Reading a nanobody interface through its mutations

The target is a glyoxalase/fosfomycin resistance/dioxygenase domain-containing protein from Robiginitomaculaceae, or possibly one domain of it: MHGLRLNQVTLGAIDFAASVLFYQNLGLKLIVDSAPRYARFEFPASAEVSDPATLSLHGVEAGWTAPADWPLIYFEVDDVAEFLTDAGIVPLASPEMKSYLWEEADILDPSGNKIRIFKAGAARRFPPWRID

The starting binder is a nanobody: QWQLVESGGGLVQAGGSLRLSCTASGFSVSNKLMGWYRQTAGNEREWVALILGGGGTEYADSVKGRFTISRDNAKNTVYLQMNSLKPEDTAVYYCTAQVYTKSLPPGQYWGQGTPVTVSS

A model of the two together, with the target as the first chain:
């Protein structure tokens, strides 16, 4: 009946131009450019994702600080170490397989926004302990 | 053309202090995500301290309360003040910067490292 979807995350950007280049380097496609106040990106589409999510940046002042703990933002990839190597990014700690069957590594964007790069595959929605 | 040059490493007794410096050329340290990683033999580089574009700082748990990162834009330099040093702080310390400008290839830039040895 009503389509509820989680479609966009919005992040602060201190050095707006650097933040735009960062997300383009991760593989996002810039689709709205209203620098230095606003930009919107589309995540890559795939055979399994025909209506990809978006990310937006809002320009903020140099004194702004990204939230350290919550909310925690996750970007799923096919291979965590390979993605990070291809992007030229060293994570805060090496990728680690978690007991809940997700492999994870945390990175920071130029403004200090924390992003968890992860691979979960089927375990994201269908872990062995899924109810029902 | 860019460069990150670390200095201030050396041999120090446990409980002692060192201040590491990282001077950039070819780009401004202002508003950049910069920091320090360290590496012991046979291990991957591990995060130590970061200074964010907005001036906020983050520290690995193992150094919290003992190490302080700061930035001097006028000298184009980032510092790591290391107090209450322990033998487990022995490593090669690397300065790093995230540089995303049109004038340089985007990515993470590294210095050549400065060795720190903490003796008991």
């Amino acid at each position: 009946m009503h389509g509820l979807r989680l479609n966009q995350v919005t992040l602060g950007a201190i050095d707006f131009a650097a933040s735009v280049l960062f997300y383009q380097n991760l593989g996002l496609k810039l689709i709205v450019d209203s620098a230095p106040r606003y930009a919107r990106f589309e995540f890559p589409a795939s055979a399994e994702v025909s209506d990809p999510a978006t990310l937006s940046l809002h320009g903020v002042e140099a004194g702004w600080t990204a939230p350290a703990d919550w909310p925690l933002i996750y970007f799923e990839v096919d291979d965590v170490a390979e993605f990070l190597t291809d992007a030229g990014i060293v994570p805060l700690a090496s990728p680690e397989m978690k007991s809940y069957l997700w492999e994870e590594a945390d990175i920071l964007d130029p403004s200090g926004n924390k992003i968890r790069i992860f691979k979960a595959g089927a375990a994201r929605r269908f872990p062995p302990w899924r109810i029902d | 053309q860019w460069q990150l040059v670390e200095s201030g490493g050396g041999l120090v007794q446990a409980g002692g202090s060192l201040r590491l410096s990282c001077t950039a050329s070819g780009f401004s340290v202002s508003n950049k995500l910069m920091g320090w990683y360290r590496q012991t033999a046979g291990n991957e580089r591990e995060w130590v301290a970061l200074i964010l574009g907005g001036g906020g700082t983050e520290y690995a748990d193992s150094v919290k309360g003992r190490f302080t990162i700061s930035r001097d834009n006028a000298k184009n330099t980032v510092y790591l003040q290391m107090n209450s040093l322990k033998p487990e702080d022995t490593a090669v310390y690397y300065c790093t910067a995230q540089v995303y400008t049109k004038s340089l290839p985007p990515g993470q830039y590294w210095g050549q490292g400065t060795p720190v040895t903490v003796s008991s």

Residues are numbered sequentially along each chain, not by an antibody scheme. Every complex here is a computed model, and every binding outcome a prediction rather than a measurement.

The site is largely nonpolar. Binder Tyr100, in CDR3, lies against target Pro110 and a helix bearing Ala18, Leu21, Phe22 and Asn25. Binder Leu33 touches target Leu108, whose backbone is hydrogen bonded by binder Gln98, and binder Leu52 rests on target Gly112. From the nanobody framework, Tyr37 and Trp110 meet target Val90, Trp47 covers target Leu92, and Glu44 hydrogen bonds to target Ser94.

Before Q98H and Y100S go on an order sheet, do they hurt binding? Yes, predicted binding suffers badly. The model finds no reliable placement for this design, so its contacts are uncertain. Serine is probably too small to replace the tyrosine ring against the target helix, though histidine may also disturb the bond to target Leu108. The starting design remains the parent sequence, the one on which new mutations are made.

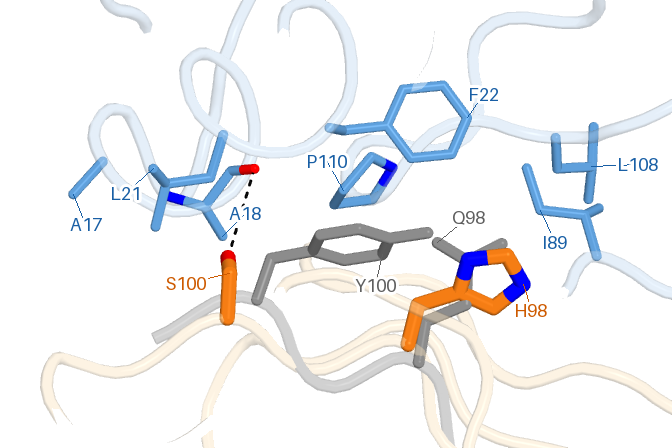
Q98H and Y100S are shown with old side chains in gray, new ones in orange, and target residues including Leu21, Phe22 and Leu108 in blue. Throughout, dashed lines are the polar contacts of just the one model drawn; the discussion ignores those that don't recur across predictions.

Is the design with L33F and Q98W worse at binding than the parent sequence? Yes, it is predicted to be far worse. Both original residues contact target Leu108, and two bulky rings may crowd that spot. With no trustworthy docking arrangement, this is only an inference.

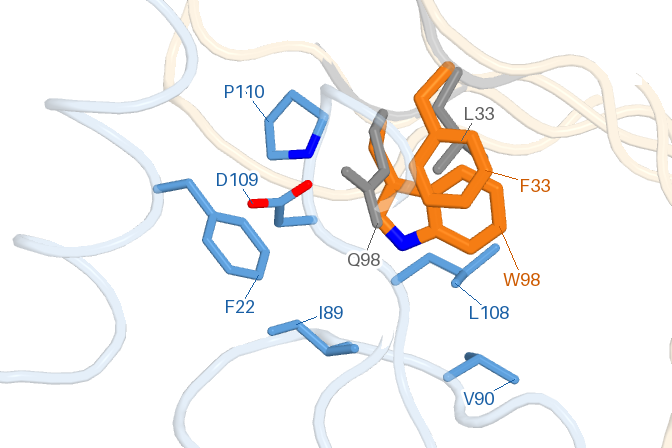
L33F and Q98W are laid onto the parent's pose near target Phe22, Leu108 and Pro110.

Is the interaction likely to be reinforced by G53P and Q98M? Yes, the prediction is a stronger interaction. In CDR2, Gly53 only grazes the target, whereas Pro53 sits against target Ile14, Pro110 and Ser111. Met98 trades glutamine's hydrogen bond for contact with target Phe22, Leu108 and Asp109. Binder Leu50 also reaches target Leu108, and binder Gln108 bonds to the backbone of target Val90. Both mutations plausibly bury more nonpolar surface, and both enter the parent sequence.

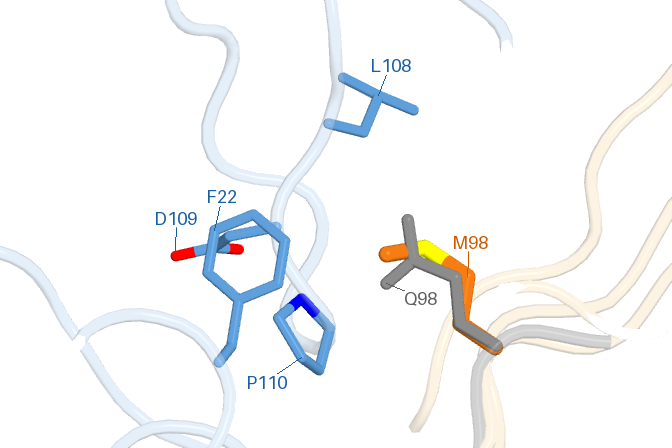
Q98M is shown with target Phe22, Leu108, Asp109 and Pro110.

Does the design with Y100M and Q108I bind more tightly than the parent sequence? No, much less tightly in the model. Met100 keeps target Ala18, Leu21 and Phe22 but misses Asn25 and Pro110. Binder Ile108 touches target Val90, but its side chain cannot hydrogen bond. Binder Leu33 also loses target Leu108, and Pro53 loses target Ser111. Either mutation could be responsible.

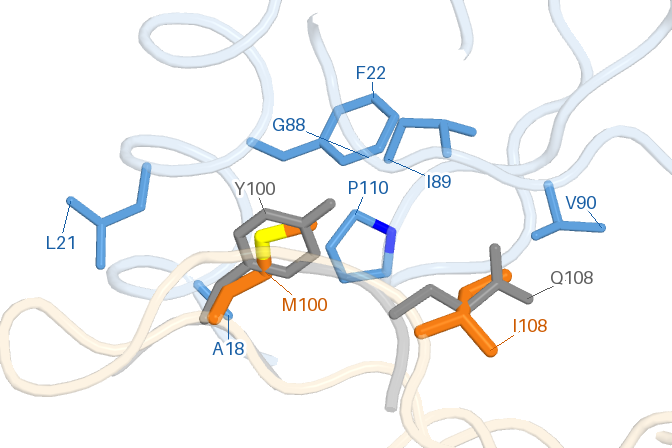
Y100M and Q108I appear beside target Ala18, Leu21, Phe22 and Val90.

Do P53G and E58R leave binding intact? Yes, predicted binding is essentially untouched. Glycine gives up proline's close fit, and binder Leu50 leaves target Leu108. Meanwhile, where Glu58 in CDR2 only brushes target Ala68, Arg58 lies against it and hydrogen bonds to the backbones of target Ala66 and Gly112. A loss and a gain may be cancelling. The parent sequence stays as it is.

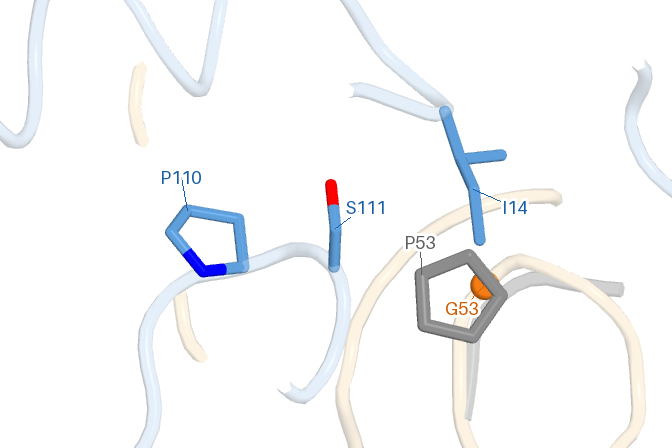
P53G is shown with target Ile14, Pro110 and Ser111.

Compare the design carrying E58R and P106S with the parent sequence: which binds more tightly? The new design, by a large predicted margin. Arg58 again rests on target Ala68 and bonds to the Ala66 backbone, this time with binder Pro53 in place. Binder position 106 merely exchanges a faint touch on target Asn25 for one on Leu21. Arginine, long and able to donate hydrogen bonds to backbone carbonyls, is the likelier contributor. Both mutations are carried forward.

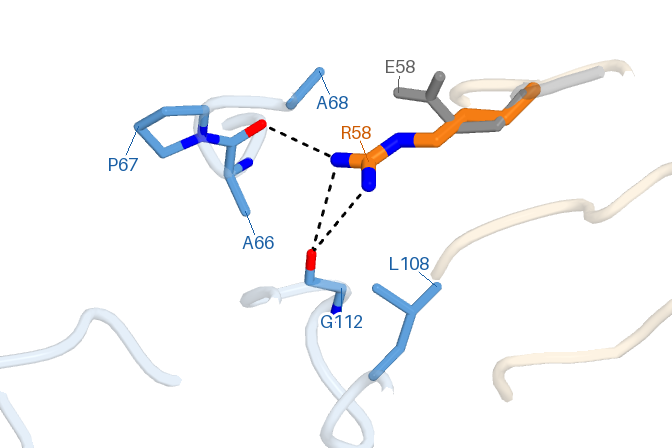
E58R is drawn near target Ala66, Pro67 and Ala68.

Before ordering L33I with R58F, should we expect them to hurt binding? Yes, computed binding falls steeply. Phe58 cannot make arginine's hydrogen bond and finds no lasting contact. In CDR1, Ile33 keeps only target Pro110, where leucine now touches both Leu108 and Pro110. Binder Pro53 also loses its close contacts, although Leu52 regains target Gly112.

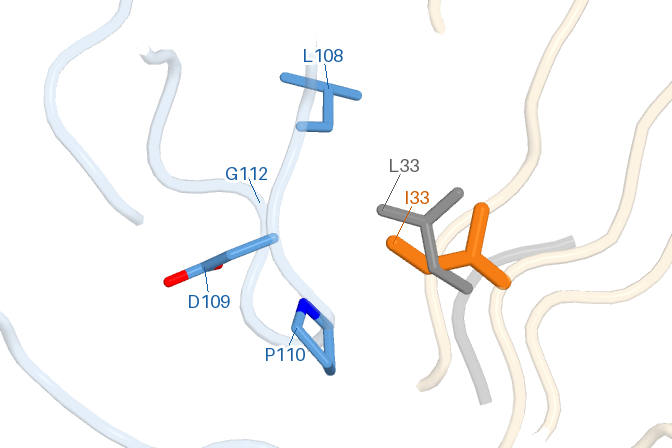
L33I is shown with target Leu108, Asp109, Pro110 and Gly112.

Is the design with L33W and R58T a poorer binder than the parent sequence? Yes, far poorer by prediction. Trp33 keeps leucine's partners and adds a hydrogen bond to the backbone of target Asp109, but binder Met98 loses that residue. The short Thr58 gives up target Ala66 and Ala68. Losing arginine is a plausible cause, though tryptophan's bulk may contribute.

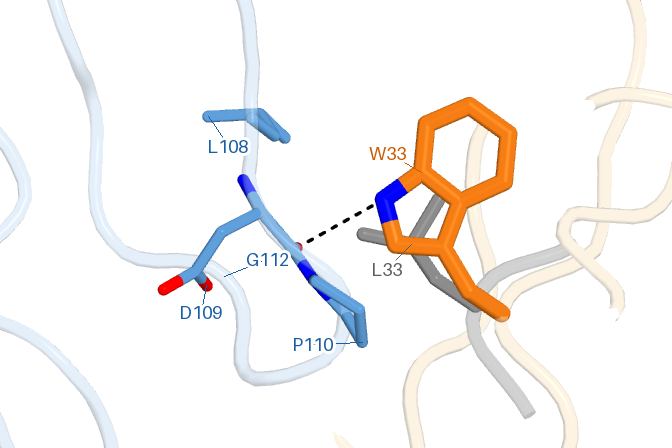
L33W appears among target Leu108, Asp109, Pro110 and Gly112.

Are G54W and Q108W likely to reinforce the interaction? No, it is expected to stay about the same. Binder Gly54 has no stable partner, while Trp54 spreads over target Ile14 and Val60 through Gly63. Binder Trp108 leans on target Val90 without glutamine's hydrogen bond. Binder Tyr37 gains a bond to the backbone of target Pro91, and Leu33 loses target Pro110. The added surface brings no net benefit, and neither mutation is kept.

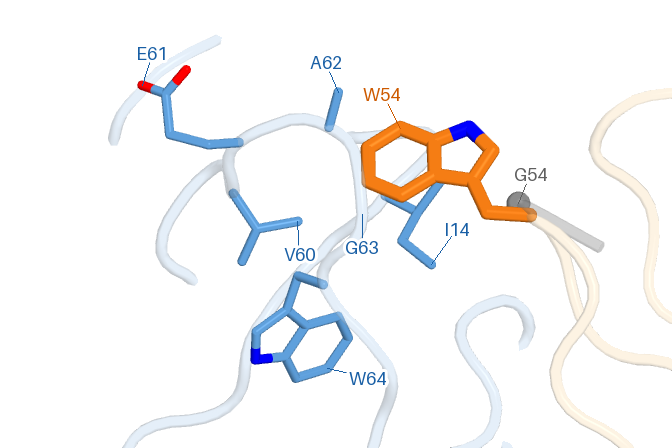
G54W is shown with target Ile14 and Val60 through Trp64.

Does the design with L52I and Y100R hold the target more tightly than the parent sequence? No, its modelled hold is far weaker. Ile52 firms up a light contact with target Gly112. Arg100 keeps target Leu21, Phe22 and Asn25 but loses Ala18 and Pro110, and binder Met98 loses target Asp109. A flexible, charged side chain probably suits this mostly nonpolar patch less well than a flat ring.

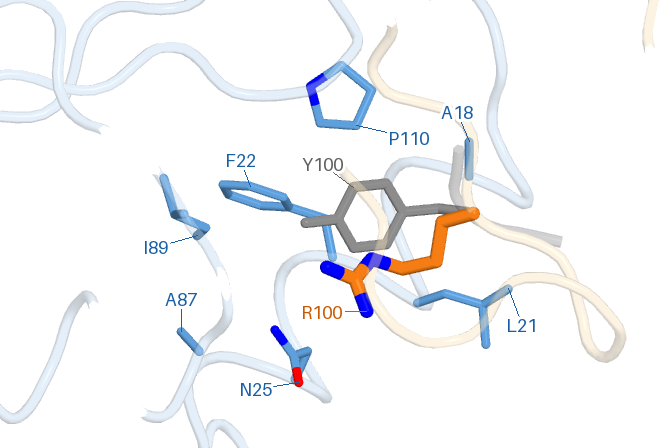
Y100R is drawn with target Ala18, Leu21, Phe22, Asn25 and Pro110.

Do P53G and M98Q leave binding intact? No, they impair predicted binding. These reversions restore the hydrogen bond from binder Gln98 to target Leu108, but surrender the snug contacts around target Ile14, Phe22 and Pro110. Binder Gln108 also loses its bond to target Val90. Even with Arg58 present, the proline and methionine pair is preferred.

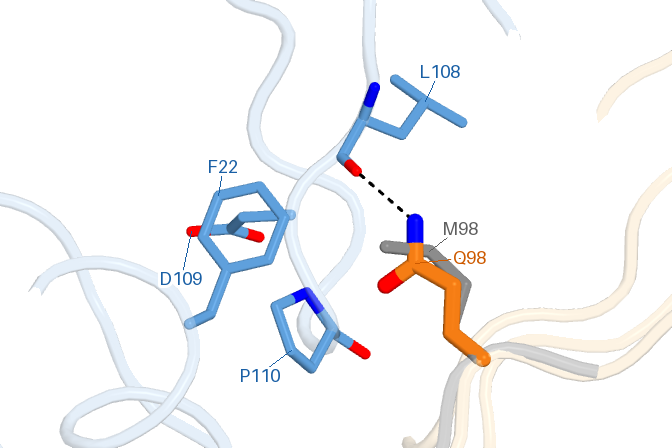
M98Q is shown with target Phe22, Leu108, Asp109 and Pro110.

Set the design with L33E and T101A beside the parent sequence: which binds more tightly? The parent, by a wide computed margin. Glu33 only skims target Leu108 and Pro110, and it brings a negative charge near target Asp109. Binder Met98 loses that aspartate, and Tyr100 loses target Pro110. Binder position 101 hardly meets target Leu21 either way, so glutamate is the likelier cause.

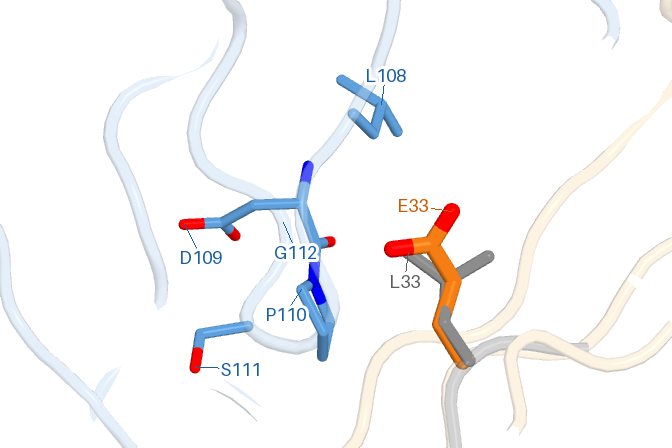
L33E appears beside target Leu108 through Gly112.

Before L33I and T101S are ordered, do they look harmful to binding? No, they are predicted to be essentially neutral. Ile33 keeps both target Leu108 and Pro110 here, and Ser101, like threonine, just brushes target Leu21. Binder Pro53 and Met98 lose some contact while Leu52 and Gln108 gain some. This suggests that R58F was the main problem in its pairing with L33I. The parent sequence is unchanged.

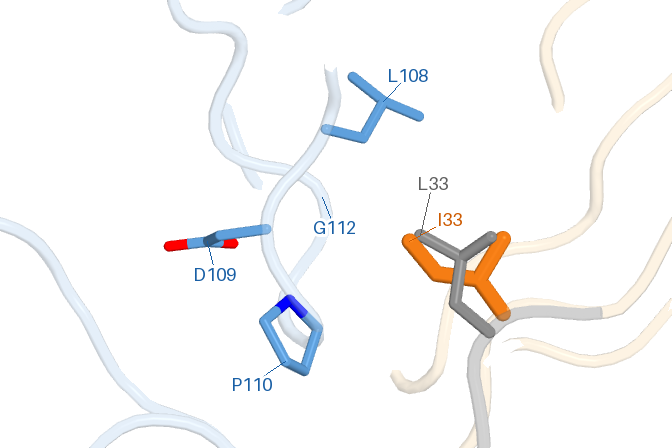
L33I is drawn against target Leu108, Asp109, Pro110 and Gly112.

Is the design with N31I and T101Y worse at binding than the parent sequence? Yes, worse in the prediction. Both positions remain peripheral, 31 near target Asp15 and 101 near target Leu21. Binder Lys32 gains a salt bridge to target Asp15, while Pro53 loses target Pro110. These contacts do not clearly explain the decline.

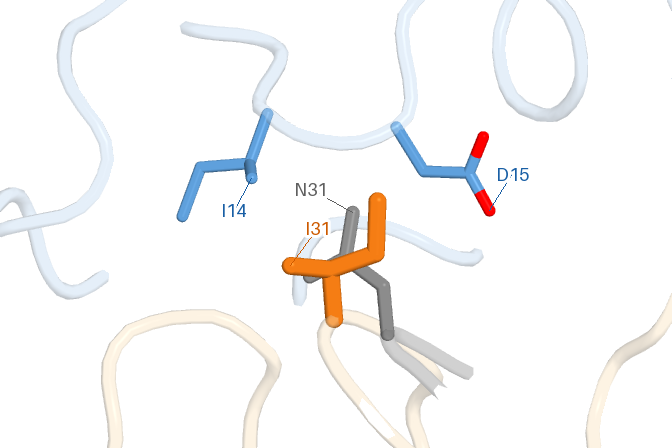
N31I is shown with target Ile14 and Asp15.

Is the interaction likely to be strengthened by M34A and T101S? Yes, modelled binding improves. Neither methionine nor alanine at binder position 34 holds a target contact, and position 101 still only grazes target Leu21. Binder Leu52 settles onto target Gly112, but it also does so in designs that fare worse, so the contacts leave the gain unexplained. A smaller residue 34 might let CDR1 adjust. Both mutations join the parent sequence.

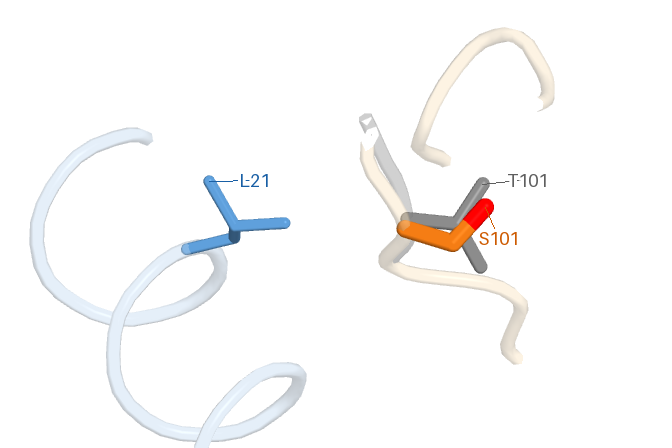
T101S is shown beside target Leu21.

Does the design with R58L and M98V bind more tightly than the parent sequence? No, it is predicted to bind less tightly. Leu58 forfeits target Ala66 and Ala68 and scarcely reaches Leu108. Val98 loses methionine's contacts with target Phe22, Asp109 and Pro110, and binder Pro53 also slips from target Pro110. Both replacements seem too short, and leucine's side chain offers no hydrogen bond.

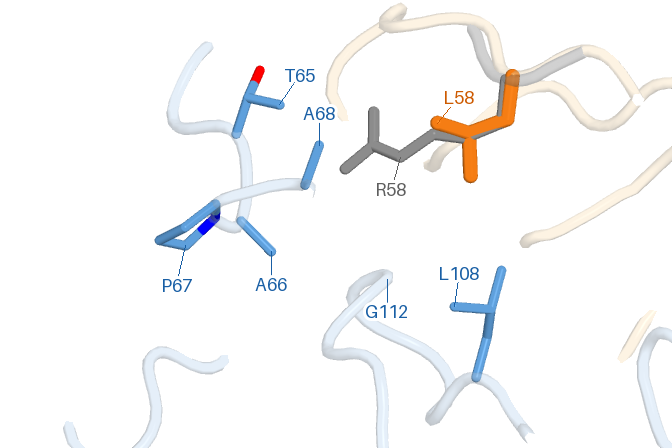
R58L is drawn with target Ala66, Ala68 and Leu108.

The best design overall carries M34A, G53P, E58R, Q98M, T101S and P106S. It is predicted to bind far better than the start, with a confidently modelled interface.

Its sequence is: QWQLVESGGGLVQAGGSLRLSCTASGFSVSNKLAGWYRQTAGNEREWVALILPGGGTRYADSVKGRFTISRDNAKNTVYLQMNSLKPEDTAVYYCTAMVYSKSLPSGQYWGQGTPVTVSS

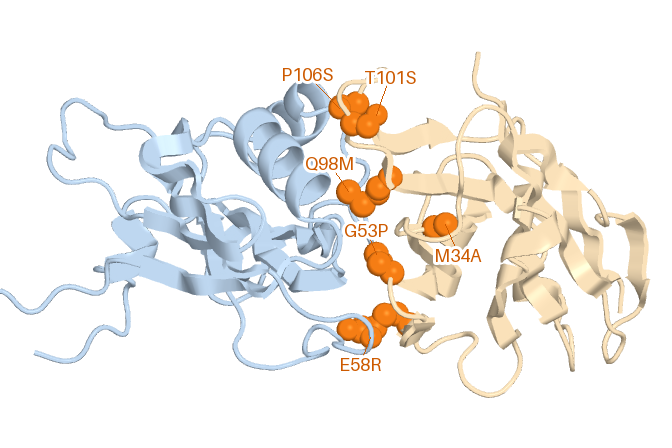
The final complex shows the target in pale blue and the binder in pale orange, with side chains that differ from the start as orange spheres.

Against this target, the predictions favor nonpolar coverage around target Phe22, Leu108 and Pro110, flanked by hydrogen bonds to loop backbones. On the binder, that means a tyrosine ring at 100 against the helix, a long nonpolar methionine at 98, proline at 53, and leucine or perhaps isoleucine at 33. Binder Arg58 and Gln108 supply bonds to the backbones of target Ala66 and Val90. The framework aromatics Tyr37, Trp47 and Trp110 cover target Val90 and Leu92, though no mutation tests them.

The predictions disfavor designs that replace binder Tyr100 or Arg58, put a charge or a large ring at 33, or shorten Met98. Extra bulk at 54 shows no clear reward. Because the mutations come in pairs, the firmest of these preferences are the recurring ones, for Tyr100, Arg58, and Pro53 together with Met98.